The target was a phosphopantetheine-binding protein from Actinomycetes, possibly a single domain of it. Its site was largely helical, with both hydrophobic and acidic side chains.

Target sequence: MSPAPADTIAELKTWLADRAPEIDDDTDLNDVLEDSLAFIELLVRVETLRGIPIDSALIDLENFRTLTRIRDNFFSVESERT

Starting antibody Fv: VH: QVQLQESGPGLVKPSETLSLTCTVSGGSISSEEYLWGWIRQPPGKGLEWIGSIYYKGYTFYNPSLKSRVTISVDTSKNQFSLKMNSMTAADTAVYYCARQNLQRVPGRIYSSYTYFDYWGQGTLVTVSS VL: QSALTQPPSVSGAPGQRVAISCTGSSANIGPRKYVHWYQQLPRTAPKLLIYGNSNRPSGVPDRFSGSQSGTSASLVITGLQPEDEADYFCQSTGNMVSPGVFGTGTKVTVL

Co-folded model of the target and the binder:
């Protein structure tokens, strides 16, 4: 069962709460995640919530800079990315 | 003990593509604890990180090189590879592959030391007409 | 972002103490911004010497020590030996997409 985009963002916020209790959807995650291990953990969680792999060509800082961008790029019904 | 070995041509013509492969032995490339990186060093100069790859295929690139670099992994061969397009004389360097450790900082859940703990011997790549 | 600044060279007599500085900014050295050090003997690959500011991997002599304060880090070699003649590079902590930058390198000469 794939969660709705809003439920997905709430799960990511819960996961991020330890680092940034005051995070919002437009917080620059590059200011919150300190290293590659944290980012890899984010990538794995996004893949898990999607139920399908992320296209490696889409793995870059701008597509993952904010929760809004993650939602729009990877969880939108309008996203037809490969 | 993990060992890394670079392979590929030592001479590349200007405007052509460099292709290198790193073979990992004594351990598996399929590990949640590591990234697999490429680093270069022009003769007599310092170290420049080119990029790294996670075994699931997630790639991380130096922004200054990203437009012409592709790193890939083949877990069935325990190898990862570098391709760099549009080579020029400024790209003449020793190219190293290295294991990038993602060791968790004691007492912190979301922090890691990230450092290169094992390196290949390096291979000199000369770009010359 | 910016390379970490190291002195180009330092020298000392056998048995002496030398220190190598690694200067950055708050973006790359500071709280939770760890520094690693590498030794590169002539014509060889770099070798990890210190990680996480002050930790020595197995096999690294205790005459090598590291520390961090403010936006700077330091590698100290006590009891300098002829085999310590090498290039030394620091490395900062990066961000979520990058492992960090290397320092400019320091050549240690044993007199």

Residues are numbered sequentially along each chain, and those contacted by the antibody are always the target's. Every structure and binding effect was computed rather than measured.

The first step was light-chain M96R. The methionine lay against target Leu29, Asn30, Leu33, Phe39, Leu61 and Phe64. The change was predicted to weaken binding and was dropped. The variant could not be placed reliably, but a charge probably suited this mostly nonpolar patch poorly.

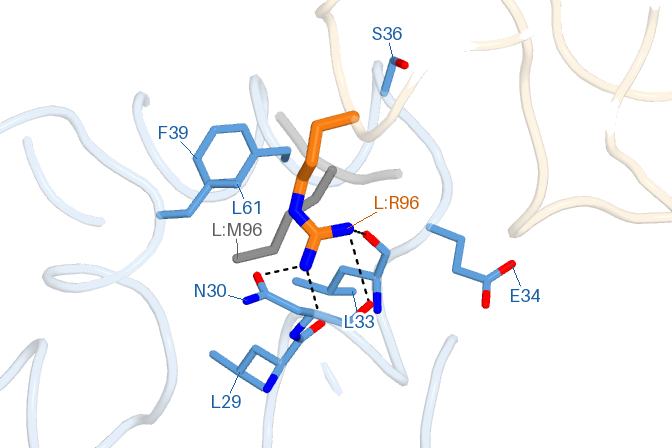
Light-chain M96R, with the old side chain gray, the new one orange and target residues, including Leu33, Phe39 and Leu61, blue. Dashes in these pictures mark polar contacts in a single prediction; some don't hold up in repeat predictions, and the text doesn't count them.

Heavy-chain Y110W/S112A altered CDR-H3. Tyr110 touched target Asp18 and Arg19, with a backbone hydrogen bond to the latter; Ser112 touched Leu37 and hydrogen-bonded to Asp35 through backbone and side chain. The pair was inferior by the score and was discarded. No dependable pose emerged, and either the missing serine hydroxyl or the larger ring could have been responsible.

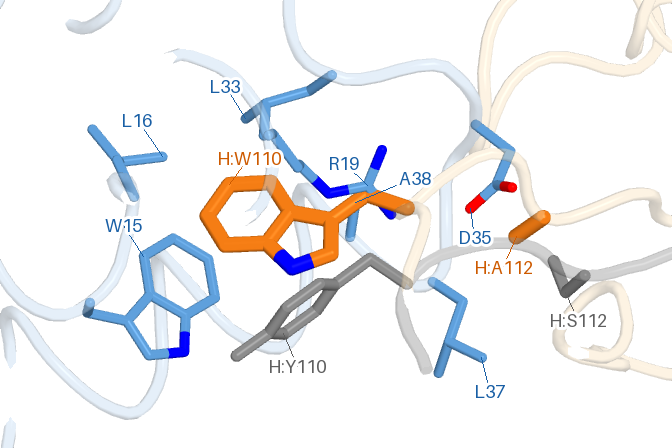
Heavy-chain Y110W/S112A, overlaid on the earlier pose, near target Arg19, Asp35 and Leu37.

Heavy-chain G57N replaced a CDR-H2 glycine that only grazed target Ser56. The modelled interaction got stronger, and the variant became the incumbent, the design on which further changes were made. Asparagine also merely brushed Ser56, so the contacts did not explain the gain.

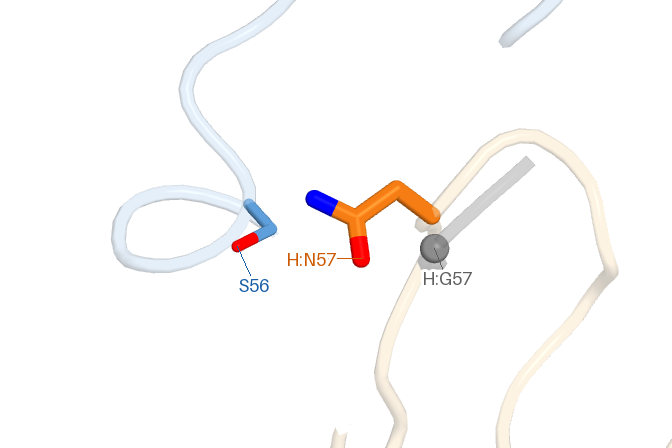
Heavy-chain G57N beside target Ser56.

Heavy-chain L35W/S112M enlarged a CDR-H1 leucine resting on target Ile40 and the serine bonded to Asp35. The pair was predicted to destabilize the complex greatly and was rejected. Its pose was uncertain. Crowding was plausible, as was loss of the hydroxyl, which both replacements of Ser112 removed, though neither was tested alone.

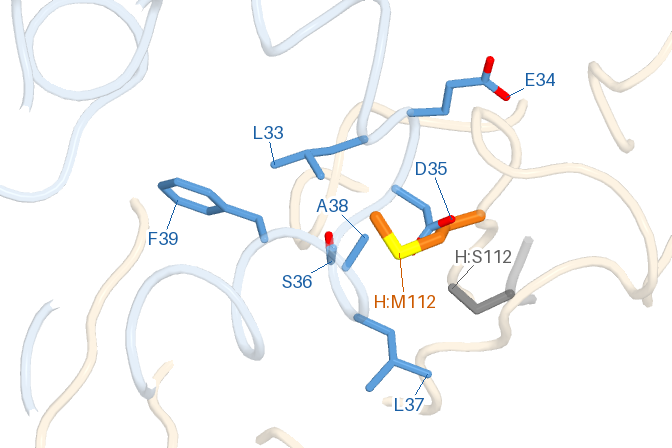
Heavy-chain S112M, overlaid on the earlier pose, near target Asp35 and Leu37.

The next step joined heavy-chain I109P to light-chain V97M. The isoleucine scarcely reached target Arg19, while the CDR-L3 valine sat on Phe39 and Leu61. Together they were predicted to strengthen binding, and both were kept. Met97 additionally reached Ile59 and Asp60, Pro109 held no persistent contact, and heavy-chain Lys66 lost its salt bridge to Asp60. The longer, flexible methionine may have covered the patch better, but its share was not isolated.

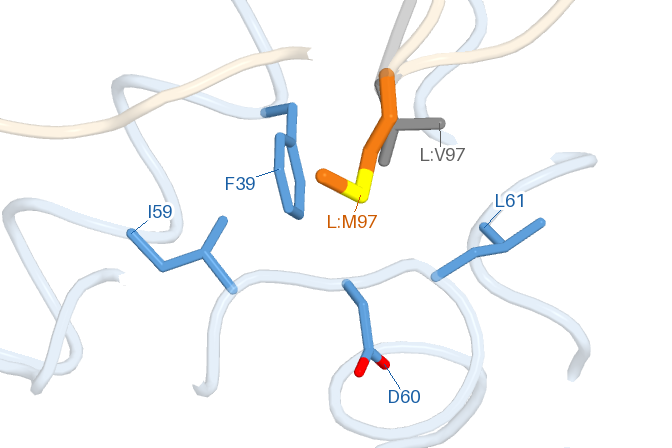
Light-chain V97M with target Phe39, Ile59, Asp60 and Leu61.

Heavy-chain Y54A/F60N replaced two CDR-H2 aromatics, the tyrosine lying on target Ile40 and the phenylalanine on Phe39 and Ile40. The modelled interaction got much weaker, and the incumbent stood. No trustworthy pose was found; presumably the small or polar replacements could not bury these hydrophobic residues.

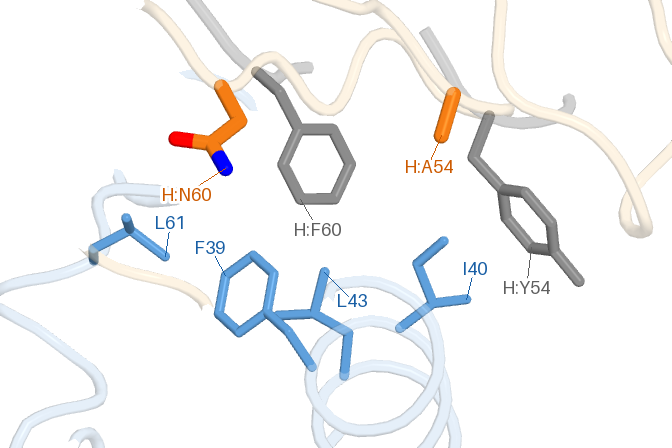
Heavy-chain Y54A/F60N near target Phe39, Ile40 and Leu43.

Heavy-chain P109N changed the recently introduced proline, which had no lasting target partner. It was expected to hurt binding, so proline stayed. Asparagine found no partner either, suggesting an effect on loop shape that the contacts could not show.

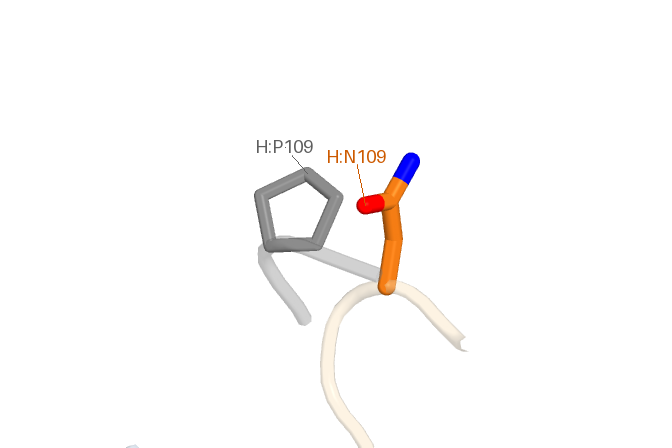
Heavy-chain P109N, with no target residue near enough to draw.

Heavy-chain N57R revisited the asparagine at the edge of target Ser56. The variant was inferior by the score and was set aside. Yet Arg57 formed a salt bridge with Glu47, and other heavy-chain residues gained contacts with Val44 and Ile59. The contacts did not account for the result; perhaps ordering and desolvating arginine cost more than the pairing returned.

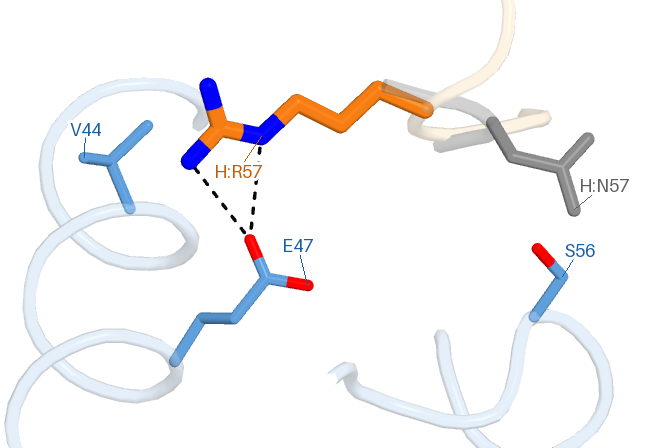
Heavy-chain N57R with target Val44, Glu47 and Ser56.

Heavy-chain Y58V came with light-chain R32H. The tyrosine spanned target Leu43, Val44, Glu47 and Ile59 and hydrogen-bonded to Glu47, while the CDR-L1 arginine formed a salt bridge with Glu34. The pair was predicted to weaken binding sharply and was not retained. Valine reached only Leu43, and histidine touched Glu34 without a salt bridge. Either loss could have outweighed a new contact between heavy-chain Phe60 and target Ser36.

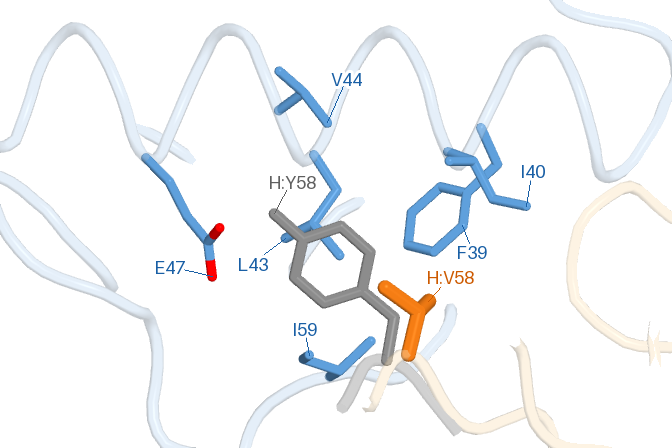
Heavy-chain Y58V near target Leu43, Val44, Glu47 and Ile59.

Heavy-chain P106G was combined with light-chain M96I. The CDR-H3 proline had no stable target contact; the methionine occupied its nonpolar patch, with backbone hydrogen bonds to Asn30 and Ser36. The pair was predicted to stabilize the complex and entered the incumbent. Ile96 kept those bonds, gave up Leu29 and Phe64, and added Glu34 and Asp35, while Gly106 remained unengaged.

Elsewhere, heavy-chain Lys66 and Arg108 gained salt bridges to target Asp60 and Asp18, respectively, and heavy-chain Pro109 met Arg19. Heavy-chain Arg104 lost its bridge to Glu41, and heavy-chain Tyr110 its packing against Asp18 and Arg19. Glycine may have let the loop resettle while isoleucine preserved nonpolar contact, but their effects could not be separated.

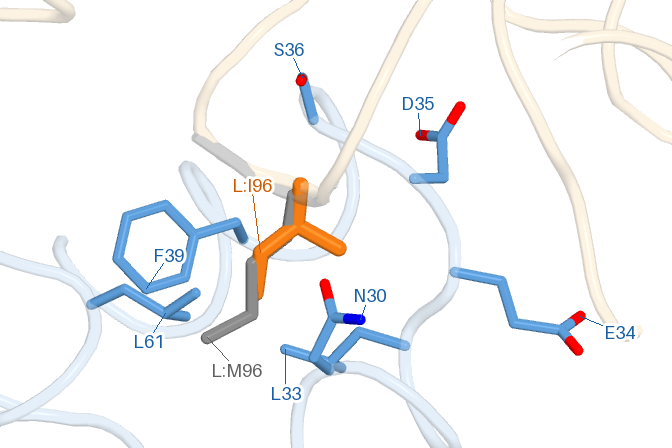
Light-chain M96I among target Asn30, Leu33, Glu34, Asp35 and Phe39.

Heavy-chain Y58R exchanged the tyrosine bonded to target Glu47, whose contacts now included Ile40. The variant was far inferior by the score, and tyrosine stayed. No reliable pose resulted. Although arginine could in principle pair with glutamate, it was probably a poor substitute for a ring lying across hydrophobic side chains.

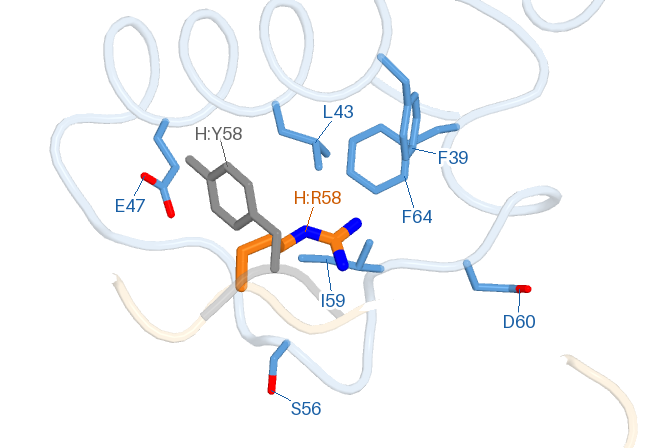
Heavy-chain Y58R, overlaid on the earlier pose, near target Leu43, Glu47 and Ile59.

Heavy-chain S111D altered a CDR-H3 serine that lightly touched target Asp35 and Leu37. It was expected to hurt binding badly and was rejected. Aspartate skimmed only Asp35. In the heavy chain, Arg104 regained its bridge to target Glu41, but Tyr110 lost a hydrogen bond to that residue and Tyr58 lost contact with Ile40. Repulsion between the two aspartates was a likely cause.

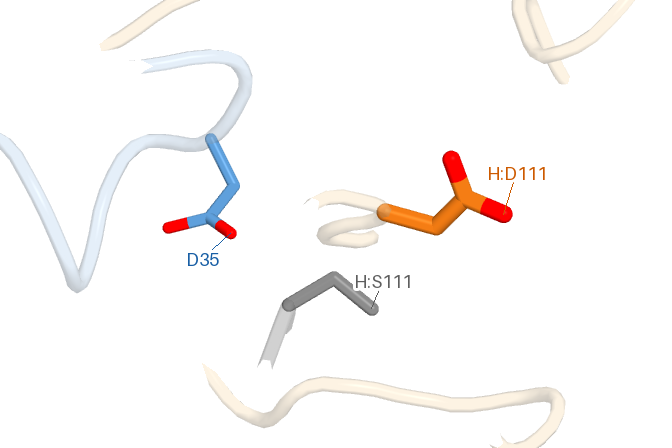
Heavy-chain S111D beside target Asp35.

Heavy-chain F60M replaced the ring against target Phe39 and Ile40. Predicted binding was essentially unchanged, and the incumbent remained. Methionine retained both partners, suggesting that nonpolar bulk mattered more here than aromaticity. Neighbouring heavy-chain residues gained polar contacts with Glu47 and Ser56, while some packing on Ile40 and Leu61 was lost elsewhere.

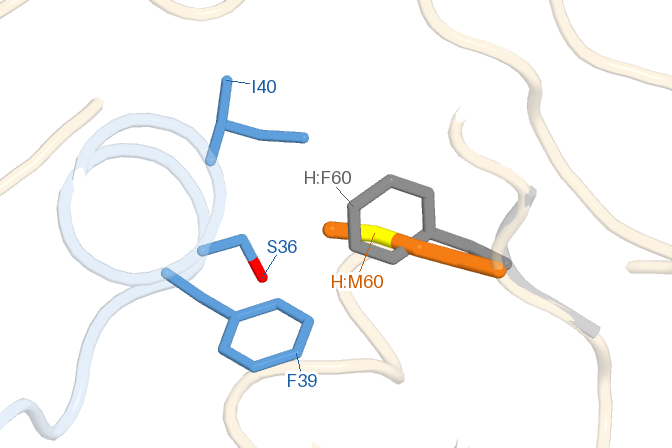
Heavy-chain F60M with target Ser36, Phe39 and Ile40.

Heavy-chain T59K changed a threonine in marginal contact with target Ser56 and Ile59. The modelled interaction stayed about level, and the change was not adopted. Lysine settled against Ser56, while heavy-chain Lys66 lost its bridge to Asp60, possibly an even trade.

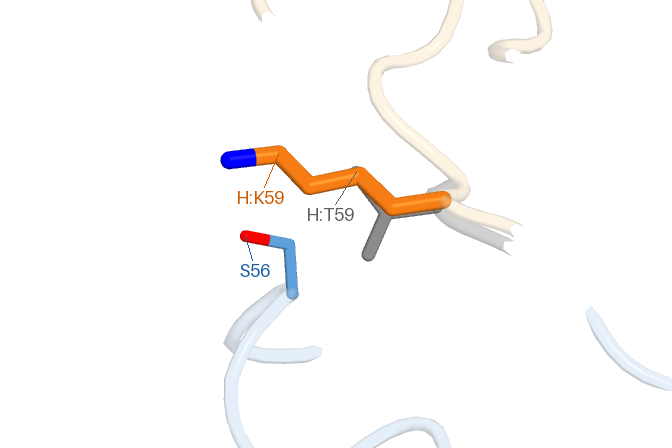
Heavy-chain T59K beside target Ser56.

Heavy-chain Y58W was paired with light-chain M97G. The tyrosine covered the target patch around Leu43 and bonded to Glu47; the methionine covered Phe39, Ile59, Asp60 and Leu61. The pair was predicted to destabilize the complex severely and was dropped. Tryptophan lost Ile40 and Glu47, and glycine only skimmed Ser36 and Leu61. Neighbouring light-chain contacts also lapsed, although heavy-chain Lys56 gained a bridge to Glu47. Poorer coverage at either position could have explained the decline.

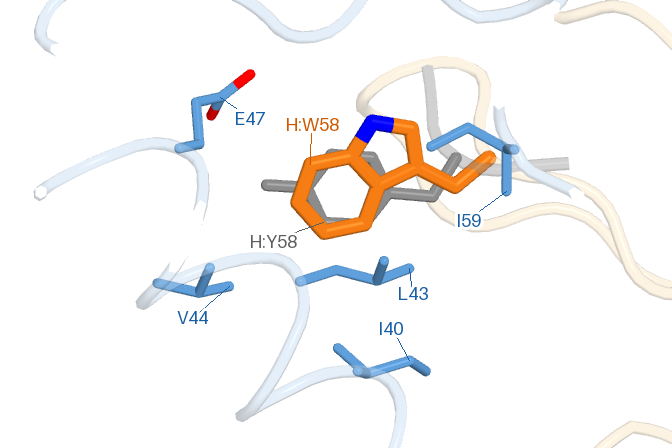
Heavy-chain Y58W near target Leu43, Val44, Glu47 and Ile59.

Heavy-chain K56Y/Y58V replaced a lysine resting on target Val44 and the same Glu47-bonded tyrosine. The modelled interaction got far weaker, leaving the incumbent in place. Tyr56 hydrogen-bonded to Glu47 and heavy-chain Phe60 reached Ser36, but Val58 again touched only Leu43. Supplying the hydrogen bond from another position apparently could not replace the ring's broad packing.

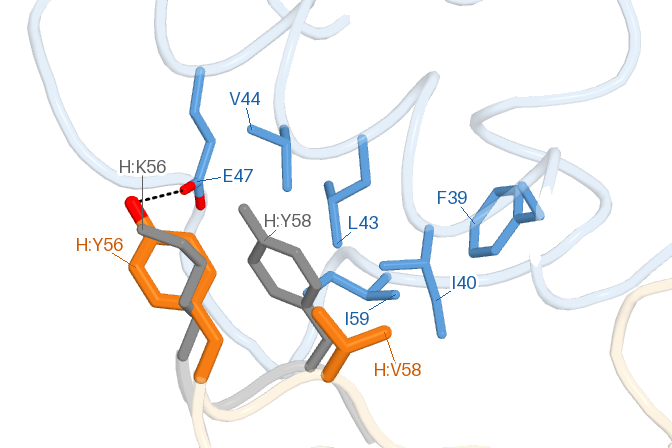
Heavy-chain K56Y/Y58V near target Ile40, Leu43, Val44 and Glu47.

The best design carried heavy-chain G57N/P106G/I109P and light-chain M96I/V97M. It was far superior to the start by the score, and its interface was predicted with confidence.

Final sequence: VH: QVQLQESGPGLVKPSETLSLTCTVSGGSISSEEYLWGWIRQPPGKGLEWIGSIYYKNYTFYNPSLKSRVTISVDTSKNQFSLKMNSMTAADTAVYYCARQNLQRVGGRPYSSYTYFDYWGQGTLVTVSS VL: QSALTQPPSVSGAPGQRVAISCTGSSANIGPRKYVHWYQQLPRTAPKLLIYGNSNRPSGVPDRFSGSQSGTSASLVITGLQPEDEADYFCQSTGNIMSPGVFGTGTKVTVL

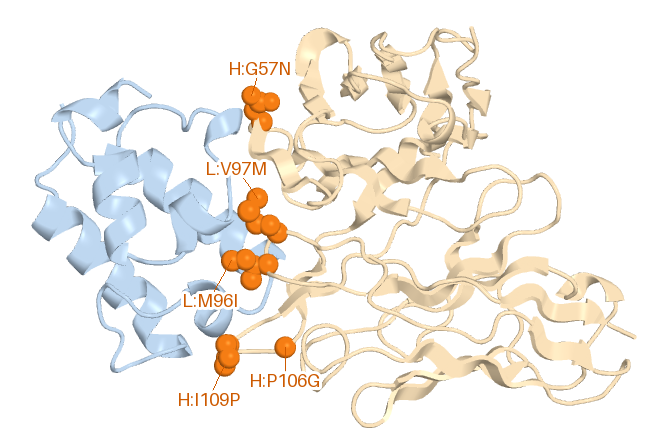
The final complex, with the target pale blue, the binder pale orange and side chains differing from the start as orange spheres.

Overall, the predictions favored broad nonpolar coverage of target Phe39, Ile40, Leu43, Ile59 and Leu61. Heavy-chain Tyr58 combined such packing with a hydrogen bond to Glu47, and every variant lacking it fared far worse. Heavy-chain position 60 accepted phenylalanine or methionine, alongside Tyr54 on the same chain. The favored light chain offered hydrophobic Ile96 and Met97, each introduced with another change. Polar support came from heavy-chain Tyr110 and Ser112 and light-chain Arg32, none tested singly, while heavy-chain Asn57 and Pro109 were preferred for reasons the contacts left open. The predictions disfavored stripping the CDR-H2 aromatics, placing an acid at heavy-chain 111 beside target Asp35, and introducing arginine at light-chain 96 or heavy-chain 57 or 58, even where it formed a salt bridge.